A phenylalanine set in a loop marks this site on the putative peroxiredoxin prxA from Emericella nidulans. The binder is a helical minibinder of 65 residues. All structures and binding changes described here come from computational prediction, not measurement.

Target sequence: MSGLKAGDSFPADVVFSYIPWTEEKGEITSCGIPINYYASKEWADKKVILFALPGAFTPVCSARHVPEYIERLPEIRAKGVDVVAVLAYNDAFVMSAWGKANGVKNDDILFLSDPEAKFSKSIGWADEEGRTKRYAIVLDHGKVTYAALEPAKNHLEFSSAETVIKHL

Starting binder: MTIEELERMLDNARTQEQFEELHQILYDLANDPGGMPQYRLNVLAVFARFLKKYPRYVAEEERRQ

The two are predicted to dock like this:
Amino acid sequence: MSGLKAGDSFPADVVFSYIPWTEEKGEITSCGIPINYYASKEWADKKVILFALPGAFTPVCSARHVPEYIERLPEIRAKGVDVVAVLAYNDAFVMSAWGKANGVKNDDILFLSDPEAKFSKSIGWADEEGRTKRYAIVLDHGKVTYAALEPAKNHLEFSSAETVIKHL
Amino acid sequence: MTIEELERMLDNARTQEQFEELHQILYDLANDPGGMPQYRLNVLAVFARFLKKYPRYVAEEERRQ
Repeated sequence: MSGLKAGDSFPADVVFSYIPWTEEKGEITSCGIPINYYASKEWADKKVILFALPGAFTPVCSARHVPEYIERLPEIRAKGVDVVAVLAYNDAFVMSAWGKANGVKNDDILFLSDPEAKFSKSIGWADEEGRTKRYAIVLDHGKVTYAALEPAKNHLEFSSAETVIKHL
Repeated sequence: MTIEELERMLDNARTQEQFEELHQILYDLANDPGGMPQYRLNVLAVFARFLKKYPRYVAEEERRQ
């Protein structure tokens, strides 16, 4: 199966990795331990935005993609979204630090690792170097209501916060 | 490389080429699974400072154009 589209069910048994945020370990130089995030189970009864990008701490992703979701988060929540998650191939230590670098607290946006880009590869949305491509998926109780893959590595239009909000 | 050396590179960087070189160094060190955990976290702290400096400089230069 190549990609996901509106009307599809989100695949069963999708598991990511992350380090939950805590106030005690809020500094980048202090962190918890990676644990599994059972996405298919966690998201089955929720409205979710999952967006993905080629890498944490890269200029375009750090300057535009993630900050735009942070800026629009109140509007996104007002549209009934329960979970906003960003996904990249980097490990959970890097993703956790990136969340802190963006000032995100209380897991208001989940910074999830796609280990080995396993999920992204399974839907054909990983690149030849094993990185997650840039895409967005909107879920409502486990059903895909919007999904879009960017046509090029540095293109940011169909997975941006501005565009995704229009499909909530 | 030591954290102090990385911090000095960040403090001294001025050109686009220097920022691009430092970005690659930080990225490789932060994503090295063989690195010592606390060292990786310390690298990531420098990386966070780097990203705050770099995007603002580029954005301000583009606005003046």

That phenylalanine is target F57. At the start, L44, F47 and L51 of binder helix 3 lie against it, while H23 of helix 2 hydrogen-bonds to its backbone. Every replacement is made in the best binder so far, called the parent.

If the binder is given L41Y/N42L/P55Y, it is predicted to bind far worse. All three sit in helix 3. Binder L41 rests on target T29 and C31, whereas Y41 leaves T29 and reaches target F93 and the G32 backbone. Binder Q38 and A45 lose target T29 and I28, suggesting that the ring unsettles the fit along this loop. Binder position 42 only grazes T29 either way, and Y55 gains contacts with target P59, S62 and A63. No single replacement can be blamed, and none is kept.

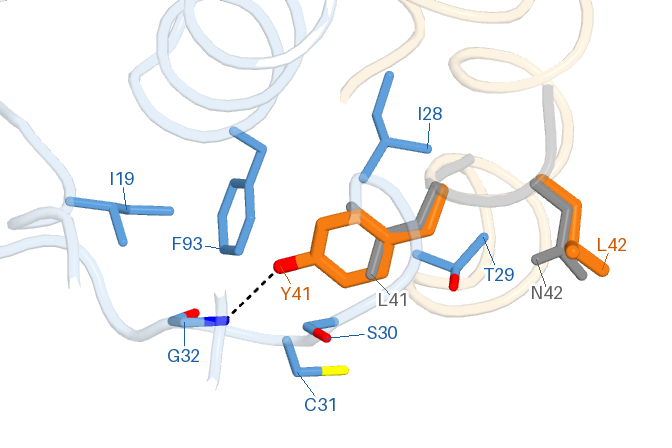
L41Y and N42L near target I28 to G32 and F93, with old side chains gray, new ones orange and target residues blue. Dashes in these pictures mark polar contacts in a single prediction; the description keeps to bonds found in a majority of the models.

Q18D/F47L/Y57W appears beneficial to predicted binding, and this design becomes the parent. Binder position 18, in helix 2, has no stable contact before or after. In helix 3, L47 still meets target F57, while W57 and its neighbor V58 gain target P59. Binder H23 also gains target T58. Covering the nonpolar proline ring may help, though the replacements are not tested separately.

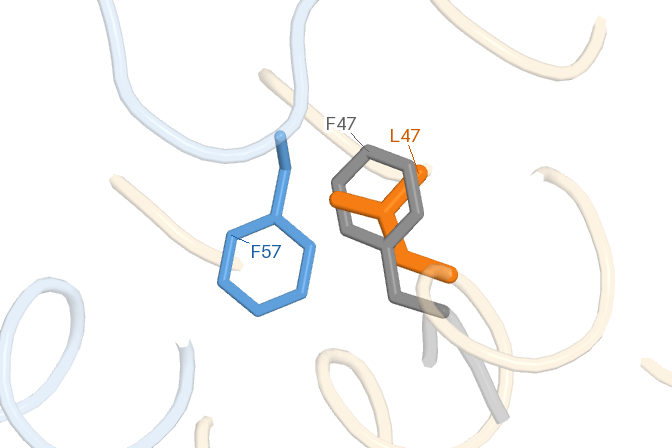
F47L beside target F57.

Modelled binding after L41F/K52L/E61M, all in helix 3, is far worse than that of the parent, which stays. Binder F41 keeps target T29 and C31 and adds S30 and F93. Binder L52 gives up a faint touch on target A101, M61 lies on target P59 as the glutamate does, and binder H23 loses target T58. These contacts do not readily explain so large a drop, although a ring at position 41 is again a suspect.

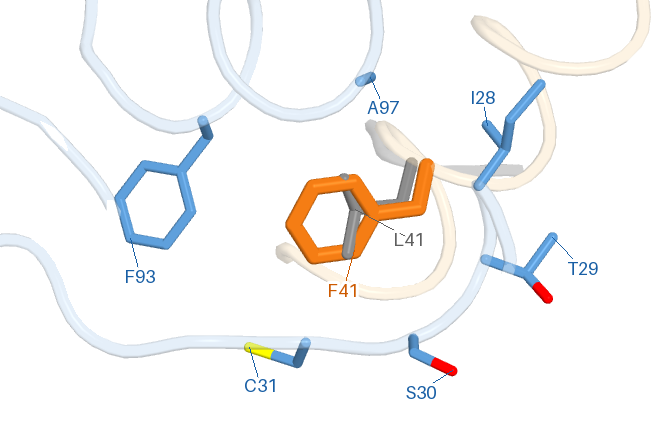
L41F among target I28 to C31, F93 and A97.

The call for V58I is that predicted binding is flat. The helix 3 valine contacts target P59 and A63, while the larger isoleucine only brushes P59. Binder W57 and E61 also leave that proline as binder Y54 arrives, so different side chains may cover it about equally well. The parent keeps V58.

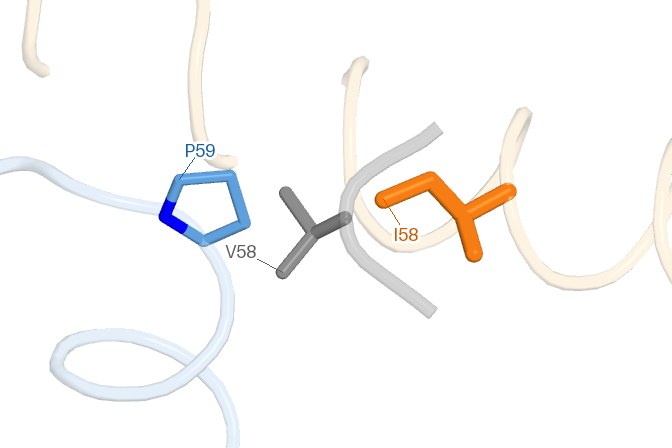
V58I near target P59, with the old binder laid onto the new pose.

With P37L applied, binding is expected to be enhanced, and the replacement is carried forward. Both side chains meet target F93 from the start of helix 3, and binder L41 now reaches target S30 too. Leucine may fit the aromatic ring better than the compact proline does, or removing proline may let the backbone settle differently.

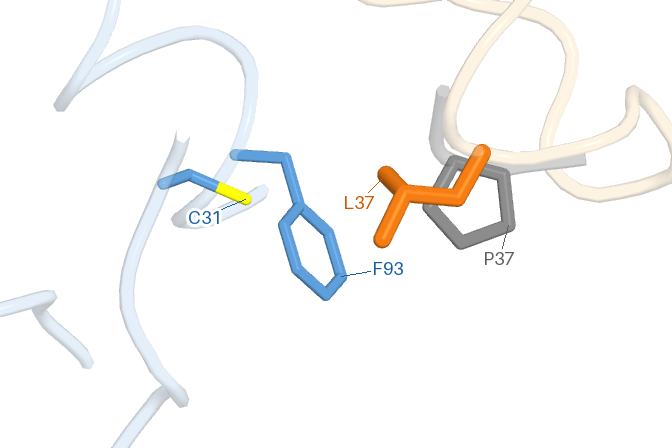
P37L beside target C31 and F93.

Given L37I/A45F/E61L, the binder is predicted to bind no differently, so the parent stands. Along helix 3, I37 keeps target F93, L61 keeps target P59, and F45 adds target T29 to the alanine's contact with I28. Binder W57 and V58 lose target P59 and A63, respectively. Each nonpolar replacement may be tolerated, or gains and losses may cancel.

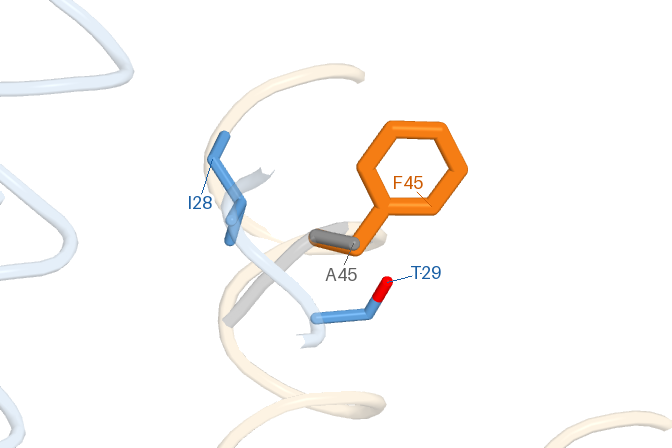
A45F beside target I28 and T29.

H23S appears detrimental to computed binding and is dropped. From helix 2, histidine hydrogen-bonds to the backbone of target F57 and leans on T58, whereas serine makes no lasting contact. Serine can form hydrogen bonds too, but is probably too short to span this gap. A new contact between binder L37 and target C31 does not make up the difference.

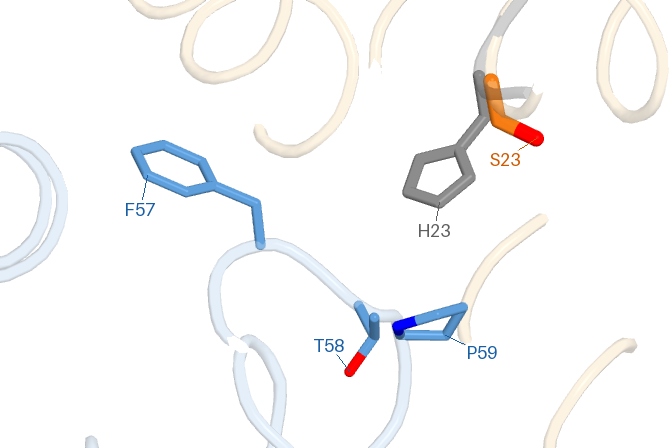
H23S near target F57, T58 and P59.

Predicted binding after Y27M/L41R/E62Y is far worse than the parent's, and the design is set aside. In helix 2, Y27 lies against target T58 and R131 and hydrogen-bonds to Y89 and N90. Methionine, lacking both ring and hydroxyl, trades all of this for target F57. In helix 3, R41 bonds to the target T29 backbone but loses S30, while binder Q38, A45 and W57 lose their contacts. Binder Y62 retains target V60 and R64 and adds a hydrogen bond to the latter. Losing the Y27 network and placing a charge at position 41 are both plausible causes.

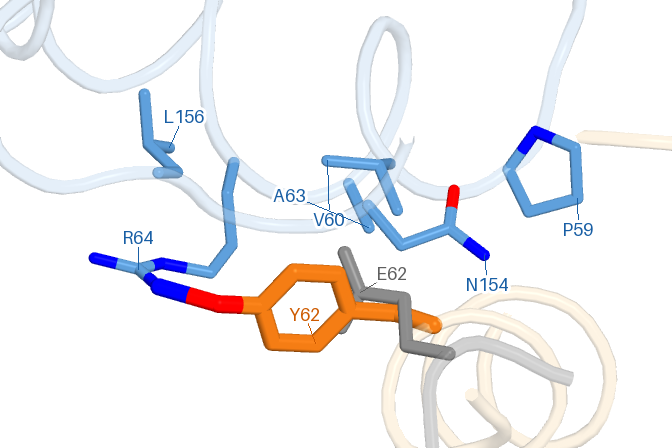
E62Y near target P59, V60, A63 and R64.

For L37Y, the prediction is that binding is down, so leucine stays. Tyrosine still meets target F93, but binder Y27 loses target R131 and binder L41 loses target S30. Since leucine improves on proline and isoleucine seems tolerated, this spot may suit a medium aliphatic side chain, with a larger ring shifting the binder's seating.

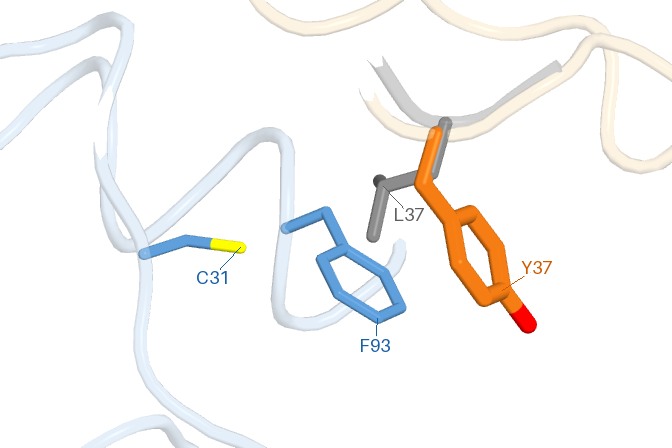
L37Y beside target C31 and F93.

With Q38R applied, modelled binding is maintained. Early in helix 3, arginine hydrogen-bonds to the target T29 backbone just as glutamine does, which suggests that the bond matters more than the charge. Binder L37 gains target C31, while binder L41, A45 and E62 lose target S30, I28 and V60, respectively. The parent keeps Q38.

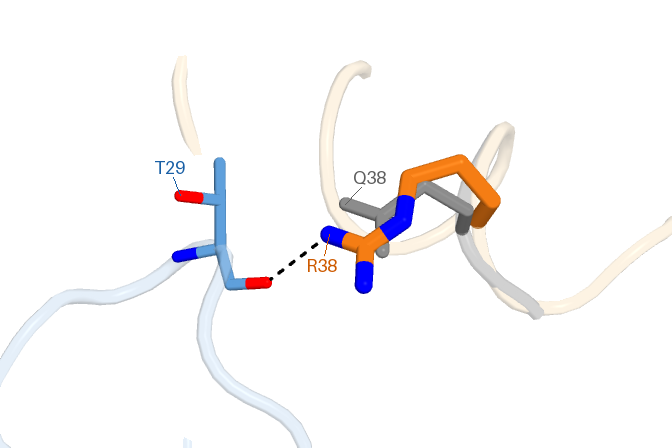
Q38R beside target T29.

If the binder receives A30Y/N31T/L51I, it is expected to bind far worse. In helix 2, A30 only skims target V94, while Y30 presses on target F57 and V94 and bonds to the A56 backbone. However, binder T31 lacks the asparagine's hydrogen bond to target N90, and binder Y27 loses N90 and T58 while gaining a bond to target R131. In helix 3, I51 keeps target F57 and adds S62. Disrupted bonding around N90 is a likely cost, whether caused by the branched threonine or the bulky tyrosine. The parent is unchanged.

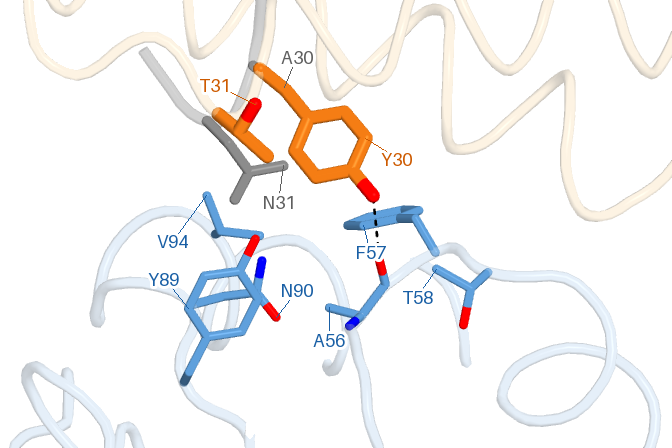
A30Y and N31T near target A56 to T58, Y89, N90 and V94.

P55A appears beneficial to predicted binding and gives the new parent. Neither residue holds a contact with the target, so the effect is probably indirect: alanine restores a backbone amide hydrogen and may make helix 3 more regular. Binder Y54 takes over target P59 from W57 and V58, V58 also leaves target A63, and binder Y27 settles against target Y89. The earlier P55Y removes this proline too, but its bulk or its companion replacements may mask any benefit.

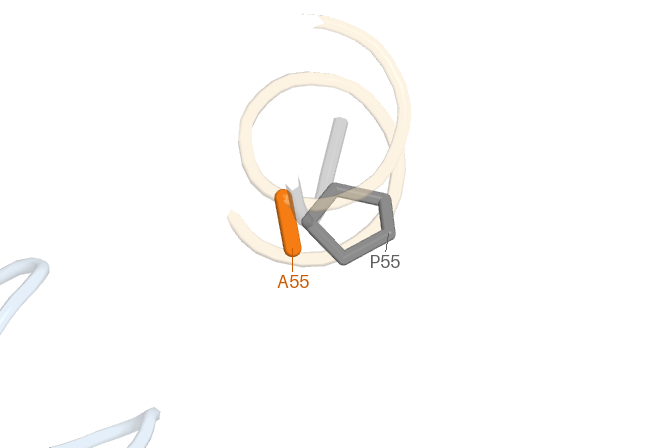
P55A, with no target residue close enough to be drawn.

Computed binding after L51V is on par with that of the parent, which keeps leucine. The smaller valine in helix 3 still touches target F57 and adds S62. Isoleucine makes the same contacts, which hints that the drop with A30Y/N31T/L51I arises in helix 2.

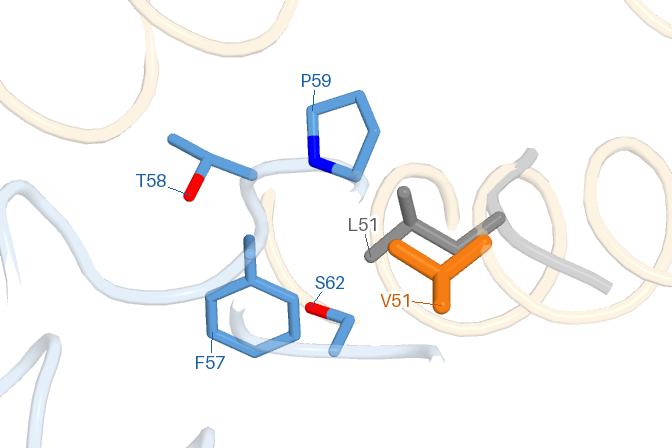
L51V near target F57, T58, P59 and S62.

The call for D11A is no change in predicted binding, and it is not kept. This helix 1 position has no stable target contact with either side chain, so its charge presumably matters little to the interface.

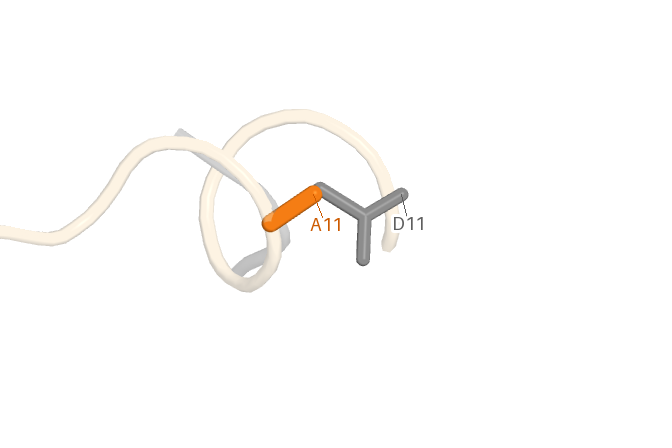
D11A, with no target residue near enough to show.

The best design overall carries Q18D/P37L/F47L/P55A/Y57W. It is predicted to bind far better than the starting binder, and its interface is modelled with confidence.

Final binder: MTIEELERMLDNARTQEDFEELHQILYDLANDPGGMLQYRLNVLAVLARFLKKYARWVAEEERRQ

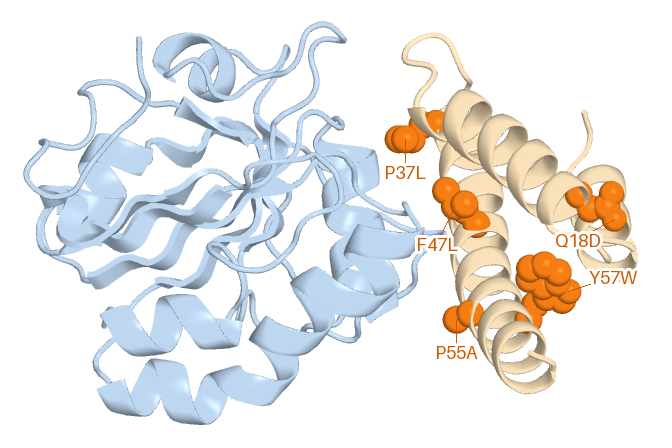
The final complex, with the target pale blue, the binder pale orange and side chains that differ from the start as orange spheres.

The predictions favor a nonpolar face on binder helix 3, with L44, L47 and L51 around target F57, and L44 also reaching target V94 and A97. Valine serves at position 51 as well. They favor leucine at binder position 37 against target F93, leucine at 41 along target T29 to C31, and a long hydrogen-bond donor at 38 for the T29 backbone. Binder A45 meets target I28 and seems to have room for more. Alanine is preferred to proline at binder position 55, with Y54 covering target P59.

On binder helix 2, they favor keeping H23 for the target F57 backbone, Y27 for target Y89 and N90, and N31 for N90, though only H23 is tested alone. The salt bridge from binder R40 to target D91 is present at start and finish, but neither R40 nor L44 is ever varied. The predictions argue against serine at binder position 23 and tyrosine at 37. Aromatic residues and arginine at 41 also look best avoided, since every design carrying one fares far worse, although always alongside other replacements.